Biochemist: The target is the putative pre-16S rRNA nuclease of Colwellia psychrerythraea: MSTKTKSPIGQRTVIGFDFGKKYIGVAVGQEMTGSATPLGSVKATDGIPHWDNLAKYLKEWQPDFIVVGLPLNMDGSEQQLTLDAKKFGNRIHGRFGIQVEFQDERLTTADAKEQLFARGGFKNLKKDNIDAESARLIIESYFEQQYT

The starting design is a 90-residue minibinder: MGMTDEEIDALMAGLTLEQAIVKLENVLFEKVKEALGGDEKALREFRREWRPIRMGMEEAAKDGSDRRKIARQFVKEVPRVLAKVLAARQ

This is the structural model for those sequences.
């Protein structure tokens, strides 16, 4: 993994993860454009990713930081999946030295998902792409929060 | 902010489709940022107007459209959106 070549704020590359115990969605985002692109998913065993597959995304895109979706209960309380997502982010930081931020998934609201579906998003949300599209929404929500 | 077919090909050589889209978009947005002179509000408006166009071009890429054709569309749409954003700020 390359050591820190720090891009200026506003020009950083981020990889976003939609954590799951069996599959982890992957997307890449660019601060400059505000755009996020779904990349795929990584298989996981009880929340432990297949590390070689995850590392390929990090090597290819060399993100400046990581965003992991934080699946809070609607009242803001944590659930077991929330704790597992935090462990996942900590493992990435420990293993690769990349800074990890968490994004409250409640901010990718039903309204944002509804807009995607209304645009004909089902054509883009094939079964095998759902996790990657969720990761895209996490990144887009992160960017939107940073600019409000 | 034109790019020739030769410039597009050189920029995209050896890239996957996802890499090519991201790289071309970044190059064009550098030019947009310059044209807007650091006006962050205008840049935010540009991103808002750009997002649906970007999603449509992503769909076209999945339908097997030639990556050079997609790149030409990016190059064509950026000035159009820029003009729209500038007109709205009168």
């Amino acid at each position: 993994m390359s050591t820190k070549t720090k891009s200026p704020i506003g020009q950083r590359t981020v990889i976003g993860f939609d954590f799951g115990k069996k599959y982890i969605g992957v997307a890449v985002g660019q601060e400059m454009t505000g755009s996020a692109t779904p990349l795929g998913s990584v298989k996981a065993t009880d929340g432990i990713p297949h590390w070689d597959n995850l590392a390929k995304y990090l090597k290819e895109w060399q993100p400046d930081f990581i965003v992991v979706g934080l699946p809070l209960n609607m009242d803001g309380s944590e659930q077991q999946l929330t704790l597992d997502a935090k462990k996942f982010g900590n493992r990435i930081h420990g293993r690769f030295g990349i800074q990890v931020e968490f994004q409250d998934e409640r901010l990718t609201t039903a309204d944002a998902k509804e807009q995607l579906f209304a645009r004909g998003g089902f054509k883009n949300l094939k079964k095998d792409n759902i996790d990657a599209e969720s990761a895209r929404l996490i990144i887009e929500s992160y960017f939107e929060q940073q600019y409000t | 902010m034109g790019m020739t077919d030769e410039e597009i090909d050189a920029l995209m050589a050896g890239l996957t489709l996802e890499q090519a889209i991201v790289k071309l978009e970044n190059v064009l947005f550098e030019k947009v940022k310059e044209a807007l002179g650091g006006d962050e509000k205008a840049l935010r408006e540009f991103r808002r107007e750009w997002r649906p166009i970007r999603m449509g071009m992503e769909e076209a890429a999945k339908d097997g459209s030639d990556r050079r054709k997609i790149a030409r569309q990016f190059v064509k749409e950026v000035p159009r959106v820029l003009a729209k954003v500038l007109a709205a700020r009168q």

Where do they meet?

Structural biologist: The binder's second and third helices cover the target's strands and short helix from Gln30 to Leu39, flanked by target helices bearing Glu60, Trp61, Arg136 and Glu140. All structures and outcomes here are predictions, with no affinity measurements behind them.

Biochemist: With that design as the incumbent, what do the substitutions Thr16Ile and Asn26Arg do?

Structural biologist: Predicted affinity is far lower. The binder's loop residue Thr16 only grazes target Glu60, while Asn26, on its second helix, hydrogen-bonds to target Gln30. Arginine may be too long there, but the candidate cannot be placed reliably, so the cause is uncertain.

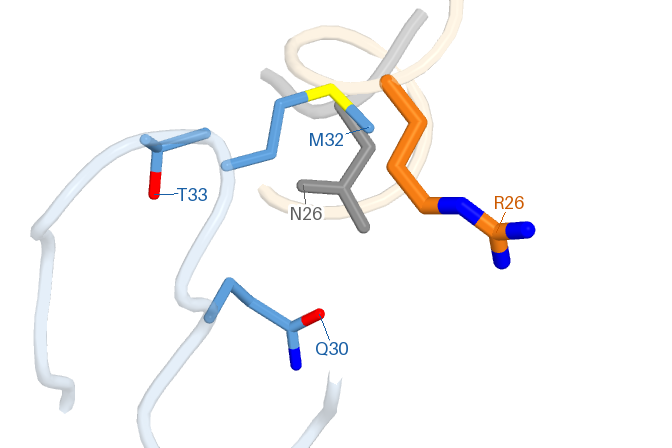
Asn26Arg overlaid on the earlier pose, with the old side chain gray, the new orange, and target Gln30, Met32 and Thr33 blue. Here and below, any dashes link polar atoms that lie close in one sampled model; the discussion ignores those that don't recur across predictions.

Biochemist: What about Glu25Arg with Arg51Leu?

Structural biologist: It scores far below the incumbent, with no dependable pose. The substitutions remove a second-helix glutamate that touches target Thr33 and hydrogen-bonds to Ser35, and a third-helix arginine paired with target Glu140. Leucine cannot form that salt bridge.

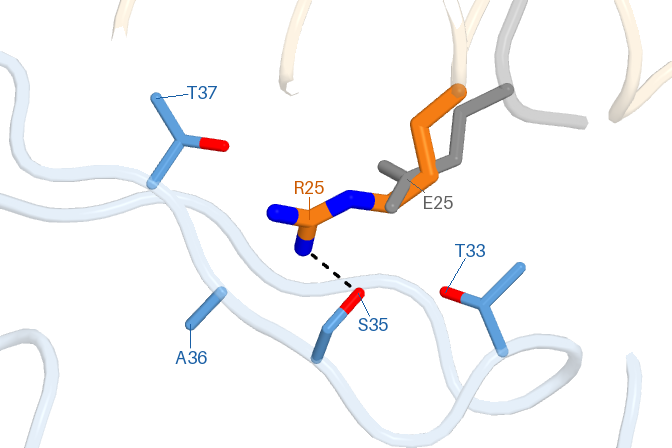
Glu25Arg beside target Thr33, Ser35 and Thr37.

Biochemist: And Gln19Glu with Asn26Ala?

Structural biologist: The pair is computed to be strongly unfavorable, and its placement is unresolved. Binder Gln19 hydrogen-bonds to target Glu60 and rests against Trp61, so a glutamate could meet charge repulsion. Alanine also cannot keep the hydrogen bond to target Gln30.

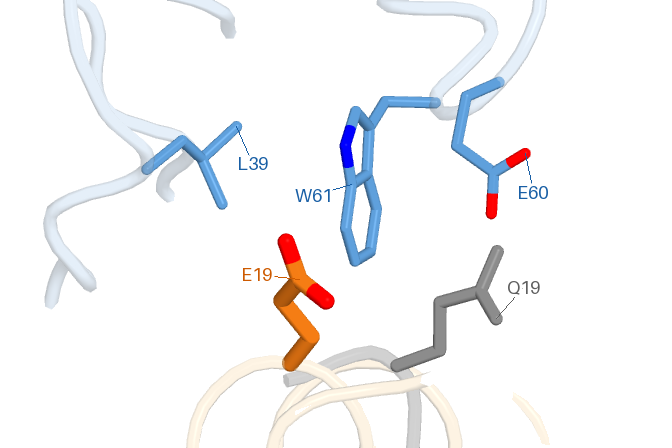
Gln19Glu near target Leu39, Glu60 and Trp61.

Biochemist: How do Asn26Leu and Glu40Pro fare?

Structural biologist: The modelled interface improves, and this candidate becomes the incumbent. Leucine trades a hydrogen bond for packing against target Gln30 and Met32, whose nonpolar side chain plausibly suits it. Binder Arg54 also gains contact with target Ser35. Position 40, in the third helix, has no stable contact before or after, though proline could contribute indirectly.

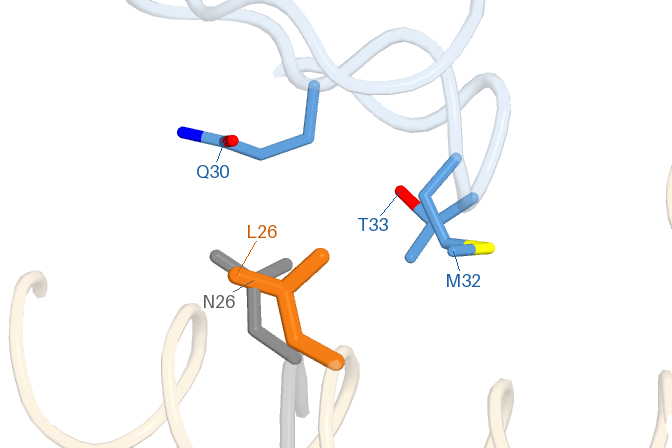
Asn26Leu beside target Gln30, Met32 and Thr33.

Biochemist: What happens with Glu25Asn and Arg51Leu?

Structural biologist: Predicted affinity is much lower, and no trustworthy pose emerges. Asparagine may be too short to reach target Ser35, and leucine cannot reproduce arginine's salt bridge to target Glu140 or its hydrogen bond to Gln115.

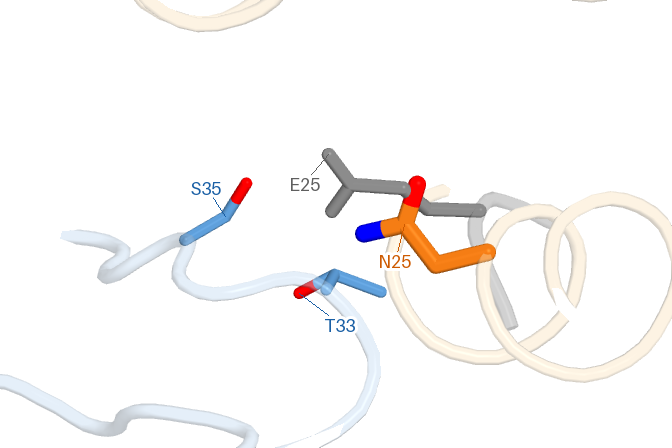
Glu25Asn overlaid on the earlier pose, near target Thr33 and Ser35.

Biochemist: And Glu18Ala alone?

Structural biologist: It scores about level with the incumbent, which stays. On the second helix, glutamate lies against target Thr37 and Leu39, whereas alanine hardly reaches them. That packing appears dispensable.

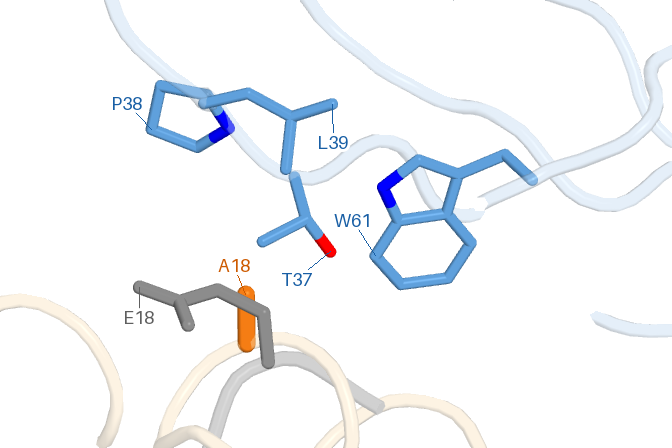
Glu18Ala near target Thr37, Leu39 and Trp61.

Biochemist: What about Arg44Ile with Met55Asp?

Structural biologist: The modelled interface deteriorates. On the binder's third helix, Arg44 touches target Thr148, and Met55 lies against target Gln115, Arg119 and Arg136. Neither replacement holds a contact, and the binder shifts. Those arginines might seem to invite aspartate, but a long side chain packing along them may matter more than charge.

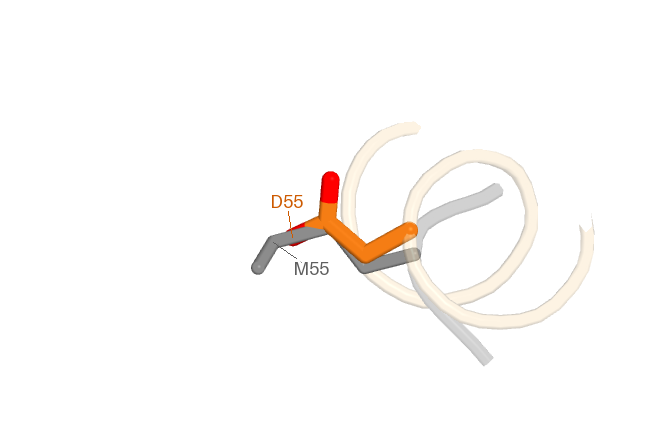
Met55Asp with the old binder overlaid on the new pose and no target residue near enough to draw.

Biochemist: How does Phe29Tyr with Glu59Asp compare?

Structural biologist: It scores far below the incumbent and cannot be positioned with confidence. Binder Phe29 sits against target Met32 and Thr33, where an added hydroxyl may fit poorly. Shortening binder Glu59 could also break its salt bridge to target Arg119.

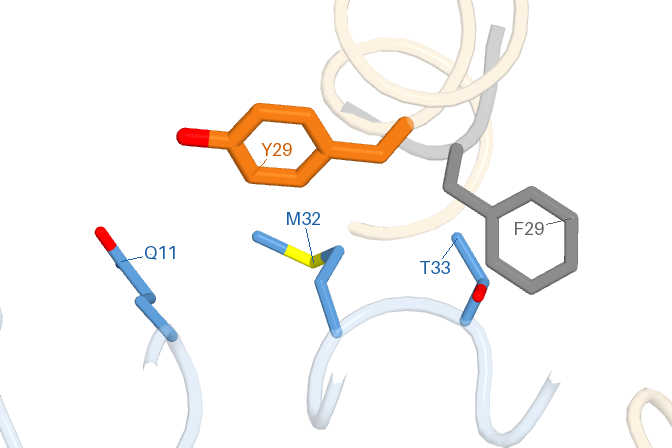
Phe29Tyr overlaid on the earlier pose, near target Gln11, Met32 and Thr33.

Biochemist: And Glu18Ala with Glu58Tyr?

Structural biologist: Predicted affinity is higher, and both substitutions carry forward. Position 58, on the third helix, gives up a salt bridge to target Arg136. Tyrosine instead packs against target Thr37 and Pro38 and hydrogen-bonds to the proline's backbone. Since Glu18Ala alone is neutral, tyrosine probably supplies the gain, even as binder Glu25 loses its hydrogen bond.

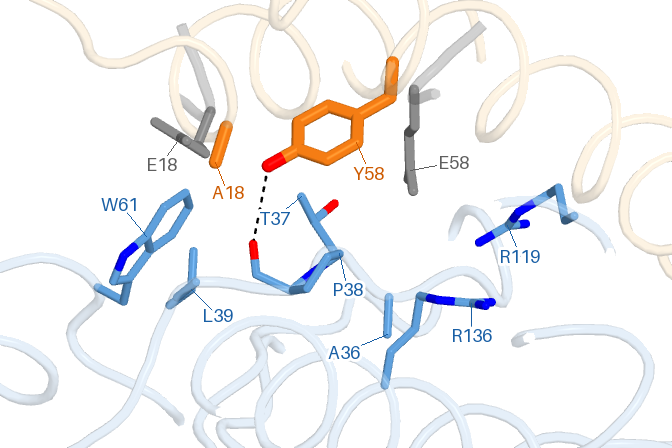
Glu58Tyr and Glu18Ala with target Thr37, Pro38, Trp61 and Arg136.

Biochemist: What do Glu25Lys and Arg51Gln do?

Structural biologist: They are computed to be very unfavorable. Lysine gains hydrogen bonds to target Ser35 and Thr37, but glutamine loses arginine's hydrogen bond to the target's Gly34 backbone, its packing against Glu140 and its salt bridge to Glu144. That acidic patch seems to want a positive charge, although positions 25 and 51 change together, leaving their effects entangled.

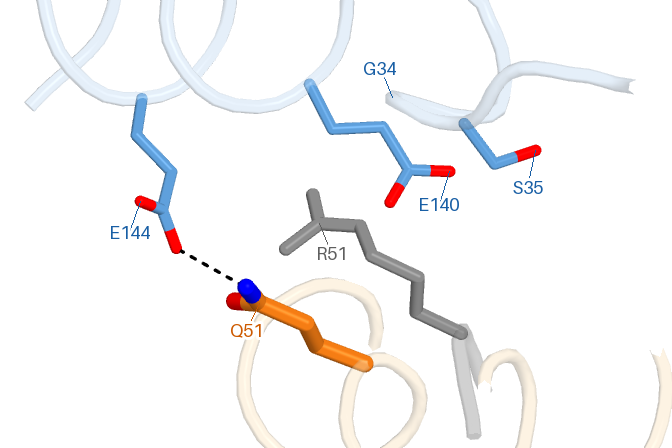
Arg51Gln near target Gly34, Glu140 and Glu144.

Biochemist: What about Leu26Glu with Phe29Ser?

Structural biologist: The modelled interface deteriorates sharply. Leucine and phenylalanine together cover target Gln30, Met32 and Thr33. Serine still touches the methionine, but glutamate only skims target Thr13 and Gln30. Losing hydrophobic cover is the likely cost.

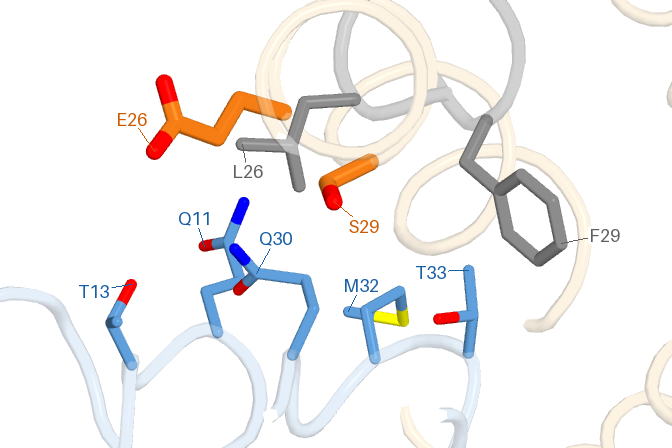
Phe29Ser and Leu26Glu around target Gln30, Met32 and Thr33.

Biochemist: And Arg47Gln alone?

Structural biologist: It scores above the incumbent and replaces it. This third-helix arginine hydrogen-bonds to the target's Met32 backbone and touches Thr33. Glutamine keeps both contacts, adding a hydrogen bond to the target's Glu31 backbone and packing against Gly34. Its shorter amide, both donor and acceptor, seems to match this exposed backbone better.

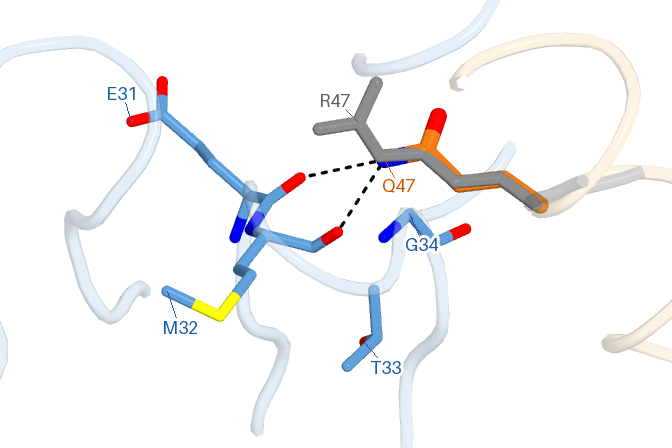
Arg47Gln beside target Glu31, Met32, Thr33 and Gly34.

Biochemist: What comes of Leu26Ala with Arg54Tyr?

Structural biologist: Predicted affinity drops steeply, and the binder finds no reliable position. Alanine is probably too small to cover target Gln30 and Met32 as leucine does. Binder Arg54 lies against target Ser35 and hydrogen-bonds to Thr37 and the Ala36 backbone, an arrangement that a rigid ring with one hydroxyl may not reproduce. Either substitution could be responsible.

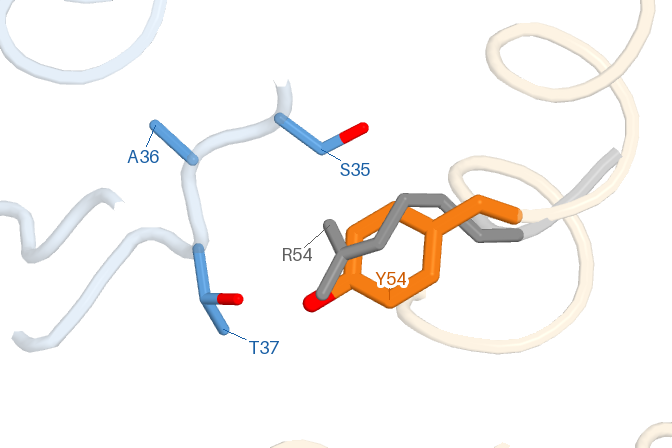
Arg54Tyr overlaid on the earlier pose, near target Ser35, Ala36 and Thr37.

Biochemist: How do Leu43Val and Glu59Arg fare?

Structural biologist: Predicted affinity is essentially unchanged, so the incumbent stays. Valine loses a marginal contact with target Met32. Arginine turns a like-charge encounter with target Glu133 into a salt bridge but approaches target Arg136, while binder Arg51 loses its bridge to target Glu140. Gains and losses may cancel.

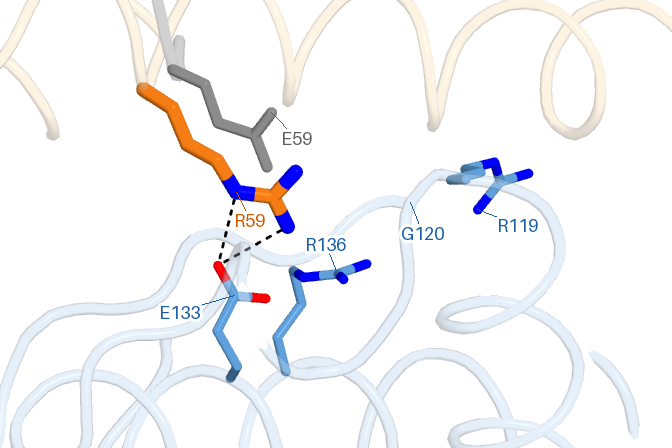
Glu59Arg among target Arg119, Glu133 and Arg136.

Biochemist: What happens with Ala18Leu and Met55Ser?

Structural biologist: The candidate scores below the incumbent. Leucine keeps contact with target Trp61 and adds Thr37, but serine loses methionine's packing against target Pro38, Arg119 and Arg136. As with aspartate, a short polar side chain seems unable to span that gap.

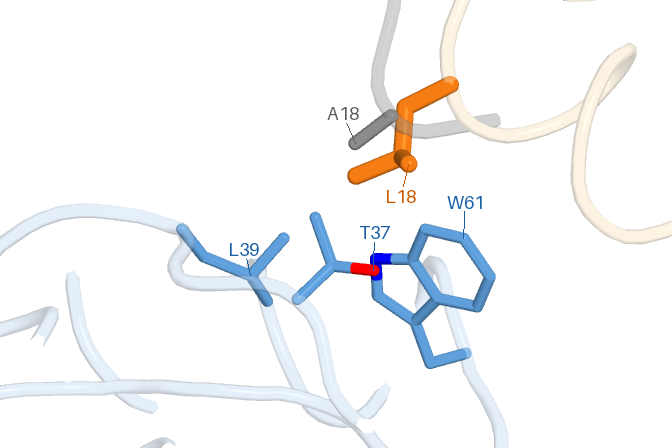
Ala18Leu near target Thr37, Leu39 and Trp61.

Biochemist: And Ala18Leu with Tyr58Arg?

Structural biologist: Predicted affinity is far lower. Arginine abandons tyrosine's contacts with target Thr37 and Pro38, pairing with target Glu140 close to the like-charged Arg136. The binder shifts, its Leu18 only brushes target Thr37, and its Leu26 leaves target Gln30 and Met32. This fits a role for the tyrosine ring, though Ala18Leu may share the blame.

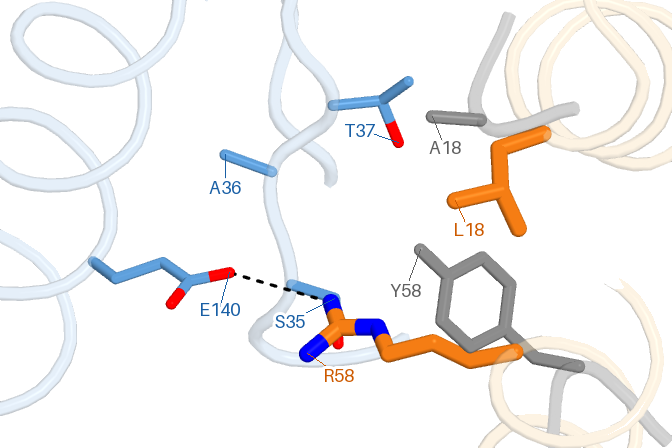
Tyr58Arg and Ala18Leu near target Thr37 and Glu140, with the old binder overlaid on the new pose.

Biochemist: What about Glu30Phe with Arg54Gly?

Structural biologist: The combination is computed to be highly unfavorable. On the binder's second helix, phenylalanine settles against target Met32, which glutamate scarcely reaches. Glycine, however, gives up all of arginine's contacts with target Ser35, Ala36 and Thr37, and may also loosen the third helix. That loss probably outweighs any benefit from the new packing.

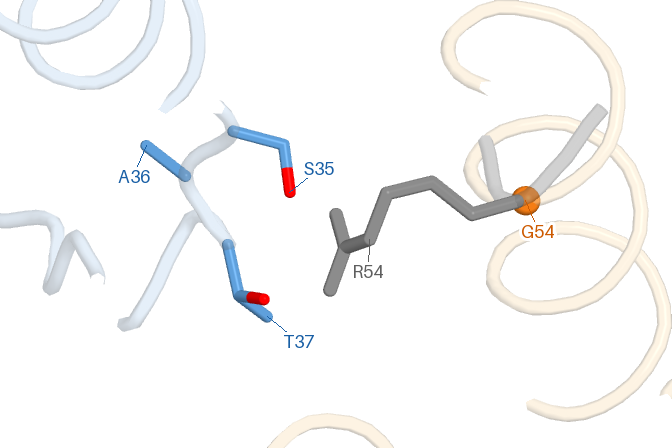
Arg54Gly beside target Ser35, Ala36 and Thr37.

Biochemist: Which design is best overall?

Structural biologist: The one carrying Glu18Ala, Asn26Leu, Glu40Pro, Arg47Gln and Glu58Tyr scores far above the start, with a confidently predicted interface. Its sequence is: MGMTDEEIDALMAGLTLAQAIVKLELVLFEKVKEALGGDPKALREFQREWRPIRMGMYEAAKDGSDRRKIARQFVKEVPRVLAKVLAARQ

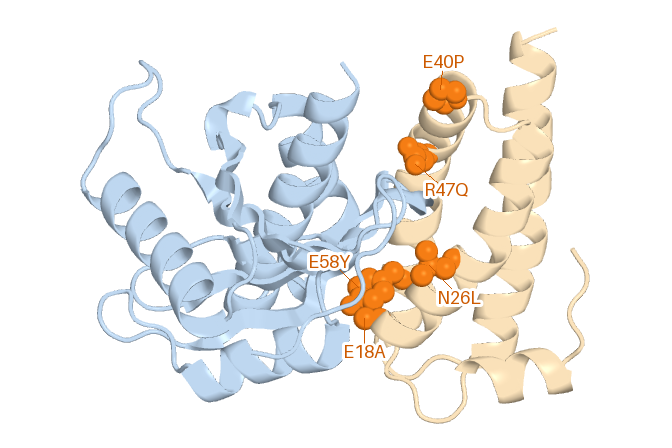
The final complex, with the target pale blue, the binder pale orange and the side chains that differ from the start as orange spheres.

Biochemist: So what does this target want from a binder?

Structural biologist: The predictions favor hydrophobic cover for target Met32 from binder Leu26 and Phe29, with binder Gln19 and Val22 against target Trp61. Along the third helix, they favor side chains that hydrogen-bond to the target's backbone between Glu31 and Pro38: glutamine at 47, arginines at 51 and 54, and tyrosine at 58. Binder Arg51 also pairs with target Glu140 and Glu144, while the long Met55 reaches target Pro38, Arg119 and Arg136. Alanine suffices at 18.

They disfavor charged or very small residues at 26, serine or tyrosine at 29, short polar residues at 55, arginine at 58, and losing the arginine at 51 or 54. Those warnings all come from paired substitutions, so each position's share remains an inference.